Interviewer: What is the target?

Designer: A DUF1203 domain-containing protein from Roseobacteraceae, or possibly one domain of it. The site is mostly strands and loops, with several acidic side chains among nonpolar ones.

Interviewer: The target sequence is MSYRITGLSPAPFTSLFGLSDAALAAQGAERVIADAPNCYPDRITMRDAEVGESLLLLNYQHQPASSPYQSSHAIFVLEGAETTYCAIDEIPPVMSHRLLSLRGFNAVDKIEDGRVVPGAEADATIRDMLDNDKIRYIHAHNAGHGCYAGLIERG

The starting 84-residue minibinder is MTEAEFIAEMRRRFPKMSKREEKYAKRFFRFLKRMEPGISSRELIRRGAKLYRIFGRGGFVRQLRRFFARARRRRSRRRSRYDF

A model of the two together, with the target as the first chain:
């Protein structure tokens, strides 16, 4: 079986690109320029920002369902990103160098299965989780701080 | 690429760049060269130009001031662990 990993669409964020700091703050967002490699994971292109690139830090409701698992967390999106990451049977580098919490959700948006795995070893775990027909989609989170990292589906 | 070449290219792309903006572009150039000594000329220009374009004439200096303050705090926290 195949799986697909998908980043966020840039569309909800494009109105924030290029705004002043005051306008960003009025919408609960903050601009950050990356000052070190591998520290600023972008959720649209699914890569870490390079030193000197601009990102927006904002609250994102990654699980909007009317269930006890409804939740949001701070994420980075790369300012000016245009193309959503999408790949079949491939773990993006932004995930592969981090420890992941994989949360398998069922048809009523509740966690059916949860695994913690190094991103470099996640391929087999994702396939094993998706062999369970009760799992409709997986949310990956970075296990340390708990931030939403990406959507994984049967592909 | 040298600092002078970088600034010349930035001024060519952004003719209205002020002296104060140029000062901060020089600091940004030096920071990137320190963090990534092998960075290509193309990549240096790409990052500098994109950053200036996003912030425009009024925001470039302010954003780089925040950037350098943040980078200094990260460096300072590491050094404090070894300053006994």
């Amino acid at each position: 079986m195949s799986y697909r990993i998908t980043g966020l669409s840039p569309a909800p964020f494009t109105s924030l690109f290029g705004l002043s700091d005051a306008a960003l703050a009025a919408q609960g967002a903050e601009r950050v320029i990356a000052d070190a490699p591998n520290c600023y994971p972008d959720r649209i292109t699914m890569r870490d920002a390079e030193v000197g690139e601009s990102l927006l830090l904002l609250n994102y409701q990654h699980q909007p369902a009317s269930s006890p698992y409804q939740s949001s967390h701070a994420i980075f999106v790369l300012e000016g990103a245009e193309t959503t990451y999408c790949a079949i049977d491939e773990i993006p580098p932004v995930m592969s160098h981090r420890l992941l919490s994989l949360r398998g959700f069922n048809a009523v948006d509740k966690i059916e299965d949860g695994r913690v795995v190094p991103g470099a070893e996640a391929d087999a775990t994702i396939r094993d989780m998706l062999d369970n027909d009760k799992i409709r989609y997986i949310h990956a989170h970075n296990a340390g701080h708990g931030c939403y990292a990406g959507l994984i589906e049967r592909g | 690429m040298t600092e002078a070449e970088f600034i010349a290219e930035m001024r060519r792309r952004f003719p209205k760049m002020s002296k104060r903006e140029e000062k901060y572009a020089k600091r940004f150039f030096r920071f990137l060269k320190r963090m990534e000594p092998g960075i290509s000329s193309r990549e240096l220009i790409r990052r500098g130009a994109k950053l200036y374009r996003i912030f425009g004439r009024g925001g470039f200096v302010r954003q780089l001031r925040r950037f350098f303050a943040r980078a200094r705090r990260r460096r300072s926290r590491r050094r404090s662990r070894y300053d006994f």

Where do things stand?

Designer: The starting design has no reliable placement on the target. All structures and outcomes here are computed, not measured.

Interviewer: Which binds more strongly, the start or the Glu36Gln+Asp83Pro mutant?

Designer: The mutant is predicted to, and it becomes the current lead. A defined pose emerges, although binder Gln36 only grazes target Glu50 and binder Pro83 has no lasting contact. Removing two negative charges may suit this acidic site, but neither substitution can be credited alone.

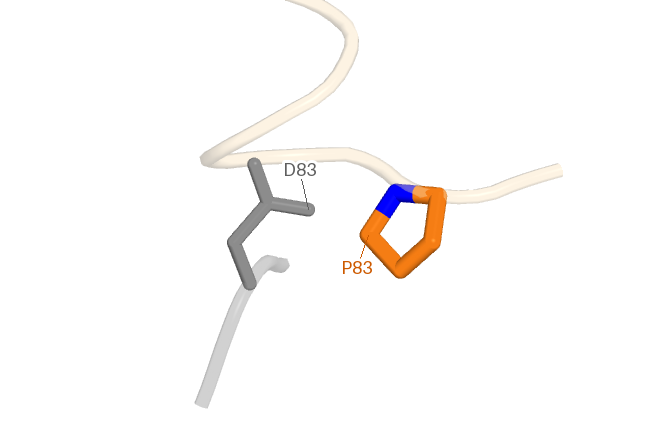
Asp83Pro, with the old binder overlaid on the new pose, the old side chain gray and the new orange; target residues, blue in these close-ups, are too distant to appear. Only one of the repeated predictions is pictured each time, with dashes for its possible hydrogen bonds; the text counts only contacts that most of the models share.

Interviewer: Does Leu32Met strengthen or weaken the complex?

Designer: It weakens the modelled complex. Leu32, in the binder's second helix, rests against target Val51, and with methionine the pose becomes uncertain. Both are nonpolar, so leucine's branched shape may matter.

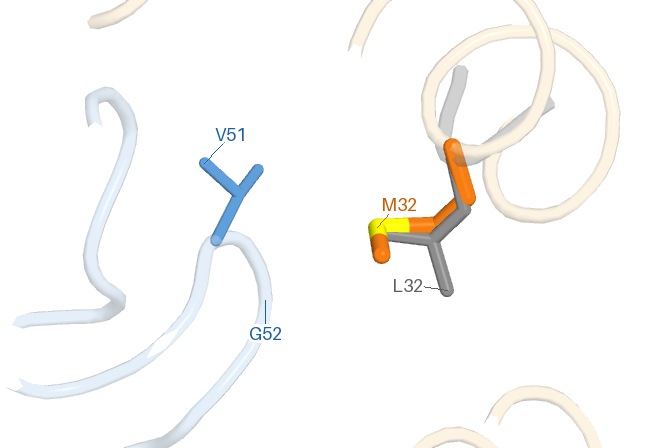
Leu32Met, with target Val51 and Gly52.

Interviewer: How would Phe67Tyr+Arg74Glu change engagement?

Designer: Predicted engagement falls sharply, leaving no dependable pose. In the binder's fourth helix, Phe67 lies against target Ile33 and Asp35, while Arg74 forms a salt bridge with that aspartate. Glutamate would probably repel it, though the tyrosine's added hydroxyl could also contribute.

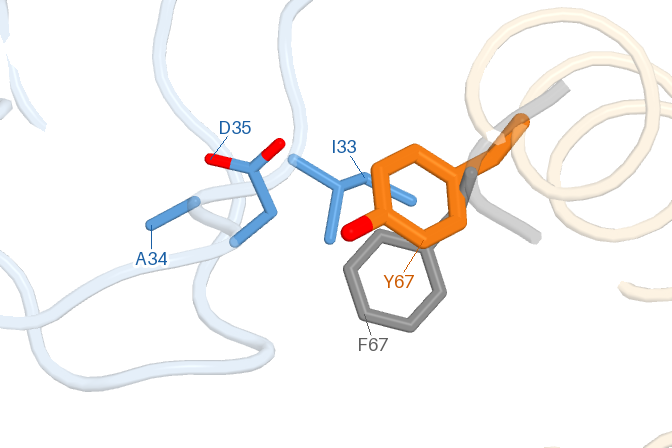
Phe67Tyr, with target Ile33, Ala34 and Asp35.

Interviewer: How does Leu32Trp+Ala71Tyr rank against the current lead?

Designer: The lead is predicted to bind far more strongly. Binder Leu32 contacts target Val51, and binder Ala71, in the fourth helix, just brushes target Asp35. The mutant finds no clear placement, perhaps because one or both large rings crowd the interface.

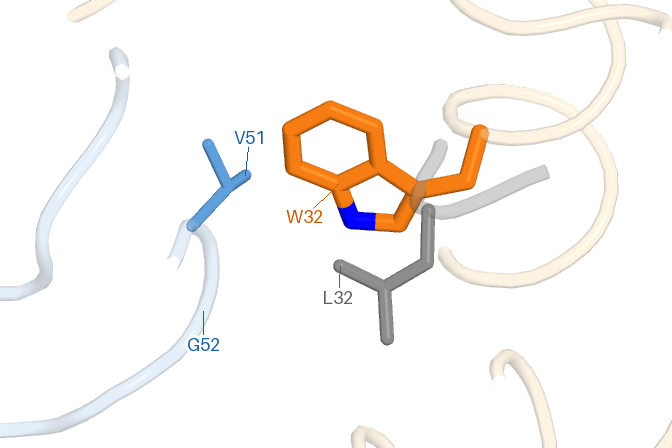
Leu32Trp, with target Val51 and Gly52.

Interviewer: Does Phe55Lys strengthen or weaken the complex?

Designer: Neither, in the prediction, so phenylalanine stays. Phe55, in the binder's third helix, covers target Arg31 and Ile33, whereas lysine only skims target Gly18, Ser20 and Asp21. Binder Ile54 moves from target Glu79 to Arg31, and binder Arg70 meets target Asp35. This rearrangement may compensate, despite bringing binder Glu43 near the like-charged target Glu50.

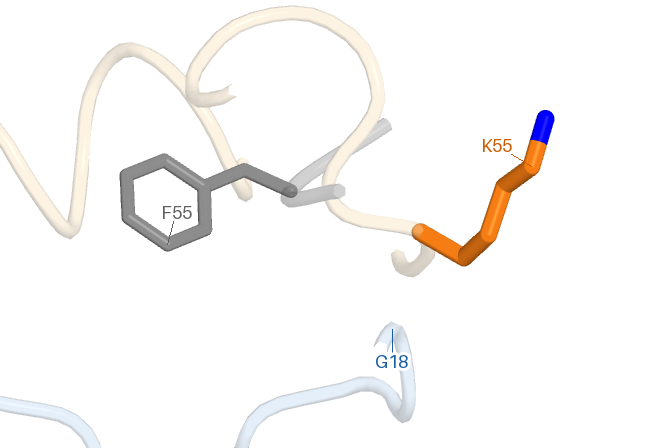
Phe55Lys, with target Gly18 and the old binder overlaid on the new pose.

Interviewer: What would Leu64Lys do to engagement?

Designer: It greatly reduces predicted engagement, and the pose is unresolved. Leu64, in the binder's fourth helix, hardly reaches target Ile33, so that contact explains little. The leucine may instead support the binder's own fold.

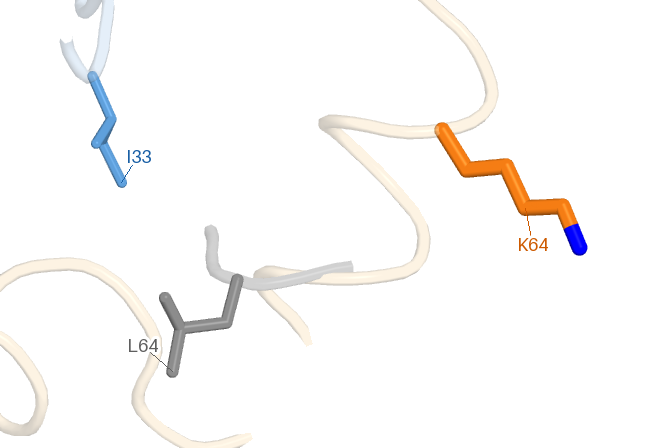
Leu64Lys, with target Ile33 and the mutant overlaid on the earlier pose.

Interviewer: Which binds more strongly, Arg66Lys or the current lead?

Designer: The mutant appears stronger in the model and becomes the lead. Arg66, in the binder's fourth helix, only grazes target Glu30 and Arg31, while lysine forms a salt bridge with target Asp21. The charge is unchanged, so the gain probably comes from placing it better.

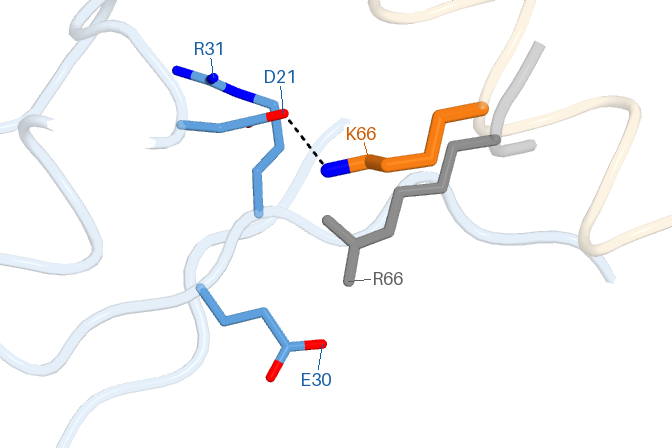
Arg66Lys, with target Asp21, Glu30 and Arg31.

Interviewer: Does Lys50Arg strengthen or weaken the complex?

Designer: It is predicted to weaken it. Lys50, in the binder's third helix, lightly touches target Glu53, Leu78 and Glu79. Arginine hydrogen-bonds to the backbone of target Gly80, while binder Leu51 and Arg74 gain contact with target Ile33 and Ala36, respectively. These added contacts don't account for the decline.

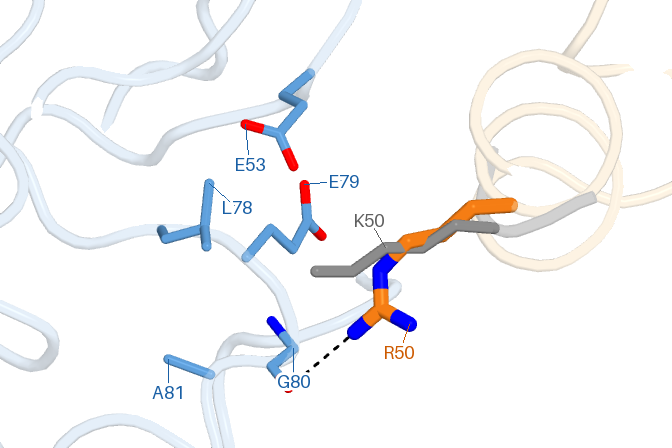
Lys50Arg, with target Glu53, Leu78, Glu79 and Gly80.

Interviewer: How would Arg46His+Tyr82Arg change engagement?

Designer: It weakens computed engagement. Arg46, in the binder's third helix, makes a salt bridge with target Glu53, despite lying near target Arg47. Tyr82, in the binder's tail, hydrogen-bonds to target Glu30 and nestles against target Val32, Tyr40, Leu57 and Phe76. Neither replacement holds a contact, and either loss could be responsible.

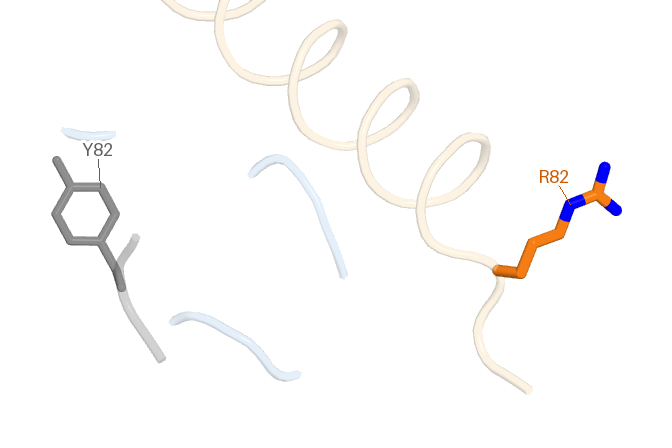
Tyr82Arg, with the old binder overlaid on the new pose and no target residue near enough to draw.

Interviewer: How does Leu51Asn rank against the current lead?

Designer: The mutant is predicted to bind far more strongly and takes over as lead. Leu51, in the binder's third helix, makes only glancing contact with target Gly52 and Ser54. Asparagine hydrogen-bonds to that glycine's backbone, and binder Arg47 now lies against target Glu53. Glycine leaves its backbone accessible, which plausibly suits a short polar amide better than a nonpolar side chain.

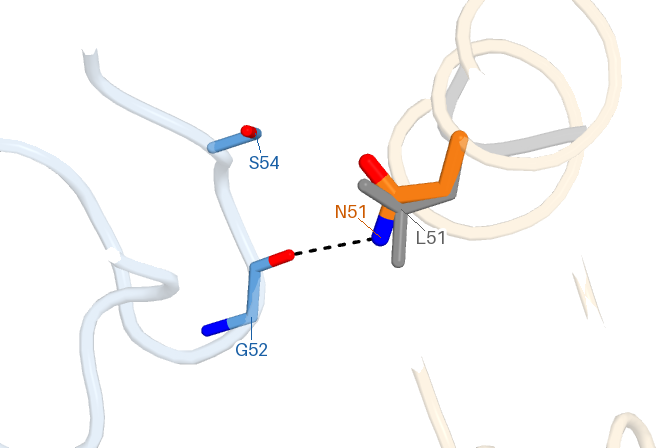
Leu51Asn, with target Gly52 and Ser54.

Interviewer: Does Phe84Ala strengthen or weaken the complex?

Designer: Neither, by prediction, and the lead is unchanged. The binder's terminal Phe84 sits on target Leu57 and Ala74, while alanine settles against target Ile75, Phe76 and Cys147. The tail seems able to find another resting place.

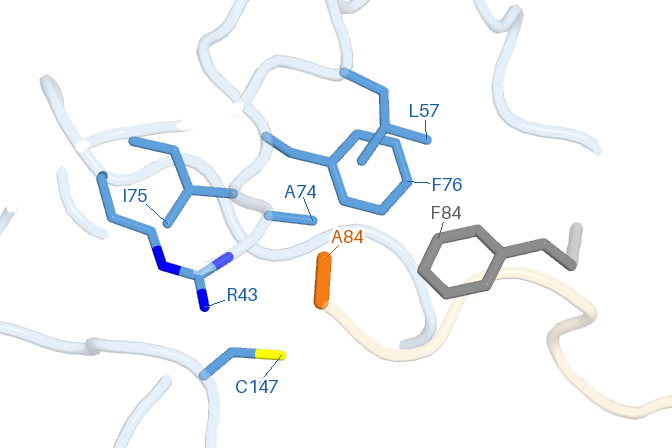
Phe84Ala, with target Leu57, Ala74, Ile75, Phe76 and Cys147, and the old binder overlaid on the new pose.

Interviewer: What would Ile54Met+Phe55Leu do to engagement?

Designer: Predicted engagement drops steeply, with no trustworthy pose. Binder Ile54 leans on target Glu79, and binder Phe55 on target Arg31, Ile33 and Ser54. Reshaping both may spoil the third helix's fit. Since lysine is tolerated at 55 in an earlier lead, we can't simply blame the missing ring.

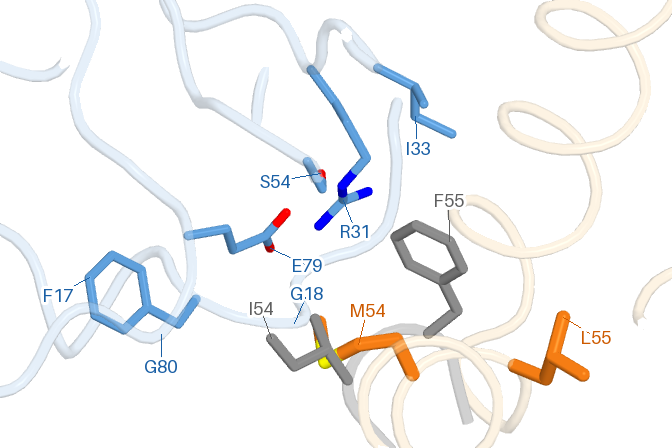
Ile54Met+Phe55Leu, with target Arg31, Ile33, Ser54 and Glu79, and the mutant overlaid on the earlier pose.

Interviewer: Which binds more strongly, Leu32Asp or the current lead?

Designer: The lead, by a wide predicted margin. The mutant has no settled placement, and aspartate would put a charge where binder Leu32 meets nonpolar target Val51. Given the methionine result, this position seems to need both nonpolar character and the right shape.

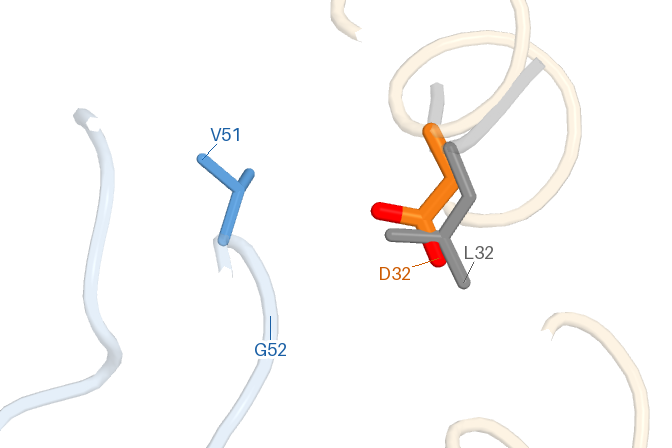
Leu32Asp, with target Val51 and Gly52.

Interviewer: Does Phe28Thr strengthen or weaken the complex?

Designer: It weakens the modelled complex. Phe28, in the binder's second helix, lies over target Gly52, and threonine seems too short to keep that contact. Binder Tyr82 and Phe84 pick up target Tyr40 and Pro41, respectively, apparently without making up the loss.

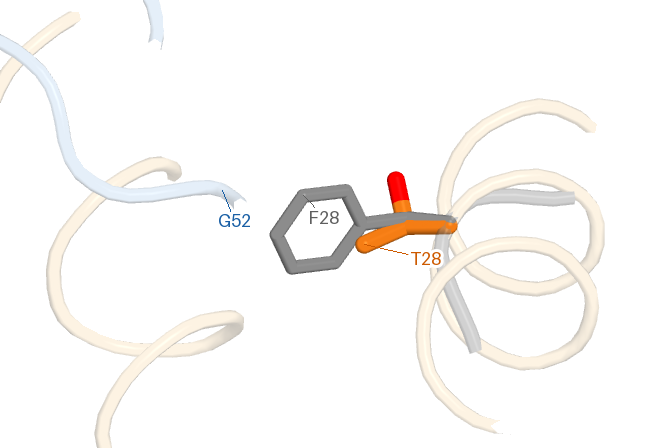
Phe28Thr, with target Gly52.

Interviewer: How would Arg47Trp change engagement?

Designer: It is expected to weaken it severely, and the pose becomes unreliable. Binder Arg47 runs along target Glu50 and Glu53, forms a salt bridge with Glu50 and hydrogen-bonds to the backbone of target Val51. Tryptophan has neither the charge nor the flexible reach that this arrangement seems to require.

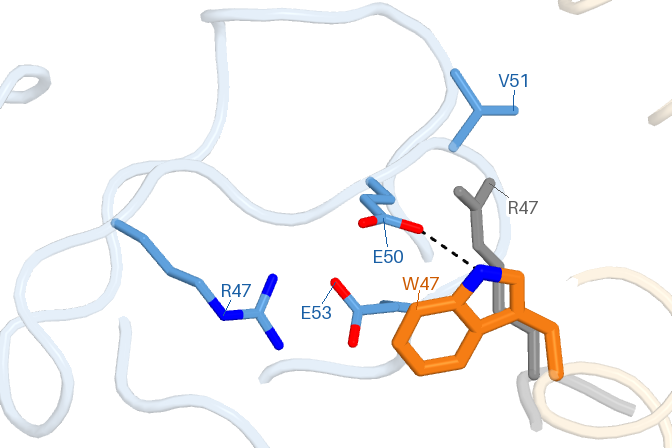
Arg47Trp, with target Arg47, Glu50, Val51 and Glu53.

Interviewer: How does Phe67Val rank against the current lead?

Designer: The lead is predicted to bind much more strongly, and the mutant lacks a convincing pose. Valine probably cannot span target Ile33 and Asp35 as binder Phe67 does. Here position 67 changes alone, so its importance is clearer than in the paired mutant.

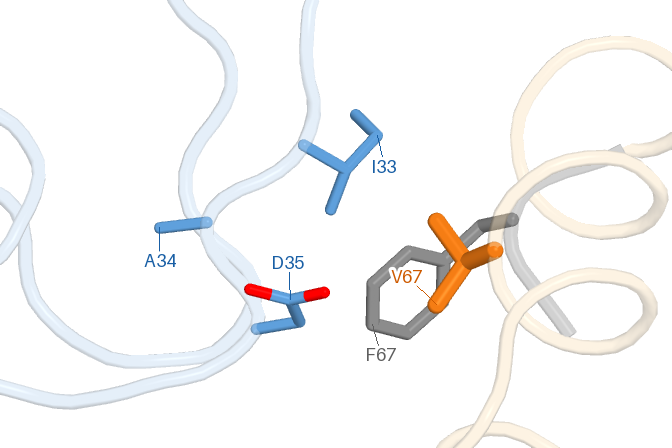
Phe67Val, with target Ile33, Ala34 and Asp35.

Interviewer: Which design is best overall?

Designer: The one carrying Glu36Gln+Leu51Asn+Arg66Lys+Asp83Pro. It has a confidently modelled interface and is predicted to bind far better than the start.

Its sequence is MTEAEFIAEMRRRFPKMSKREEKYAKRFFRFLKRMQPGISSRELIRRGAKNYRIFGRGGFVRQLRKFFARARRRRSRRRSRYPF

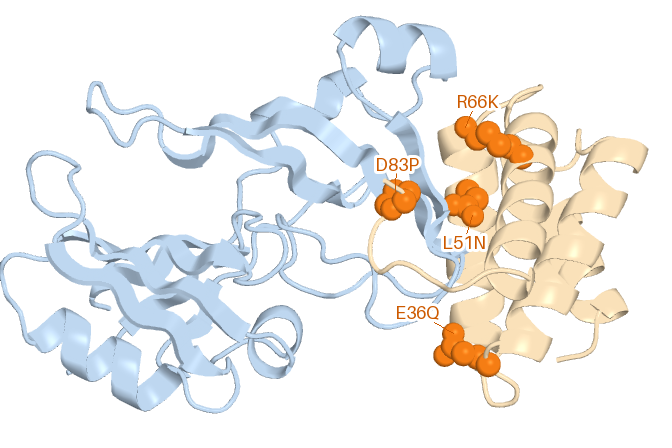
The final complex, with the target pale blue, the binder pale orange and side chains that differ from the start as orange spheres.

Interviewer: What does this target want from a binder?

Designer: The predictions favor well-fitted nonpolar side chains in two places. Binder Phe28, Phe31, Leu32 and Met35 cover the target's Val51 and Gly52, while binder Phe67 and the more replaceable Phe55 meet target Ile33. Between those patches, they favor a small amide, binder Asn51, bonding to the backbone of target Gly52.

They also favor positive charges facing the target's acids: binder Arg46 with Glu53, Arg47 with Glu50, Lys66 with Asp21 and Arg74 with Asp35, though 46 and 74 change only in paired mutants. Lysine is preferred to arginine at binder positions 50 and 66, and position 84 tolerates a small side chain.

The predictions argue against shrinking binder Phe28 or Phe67, reshaping Leu32, putting charge at 32 or 64, or trading the binder's Arg47 for a bulky aromatic ring.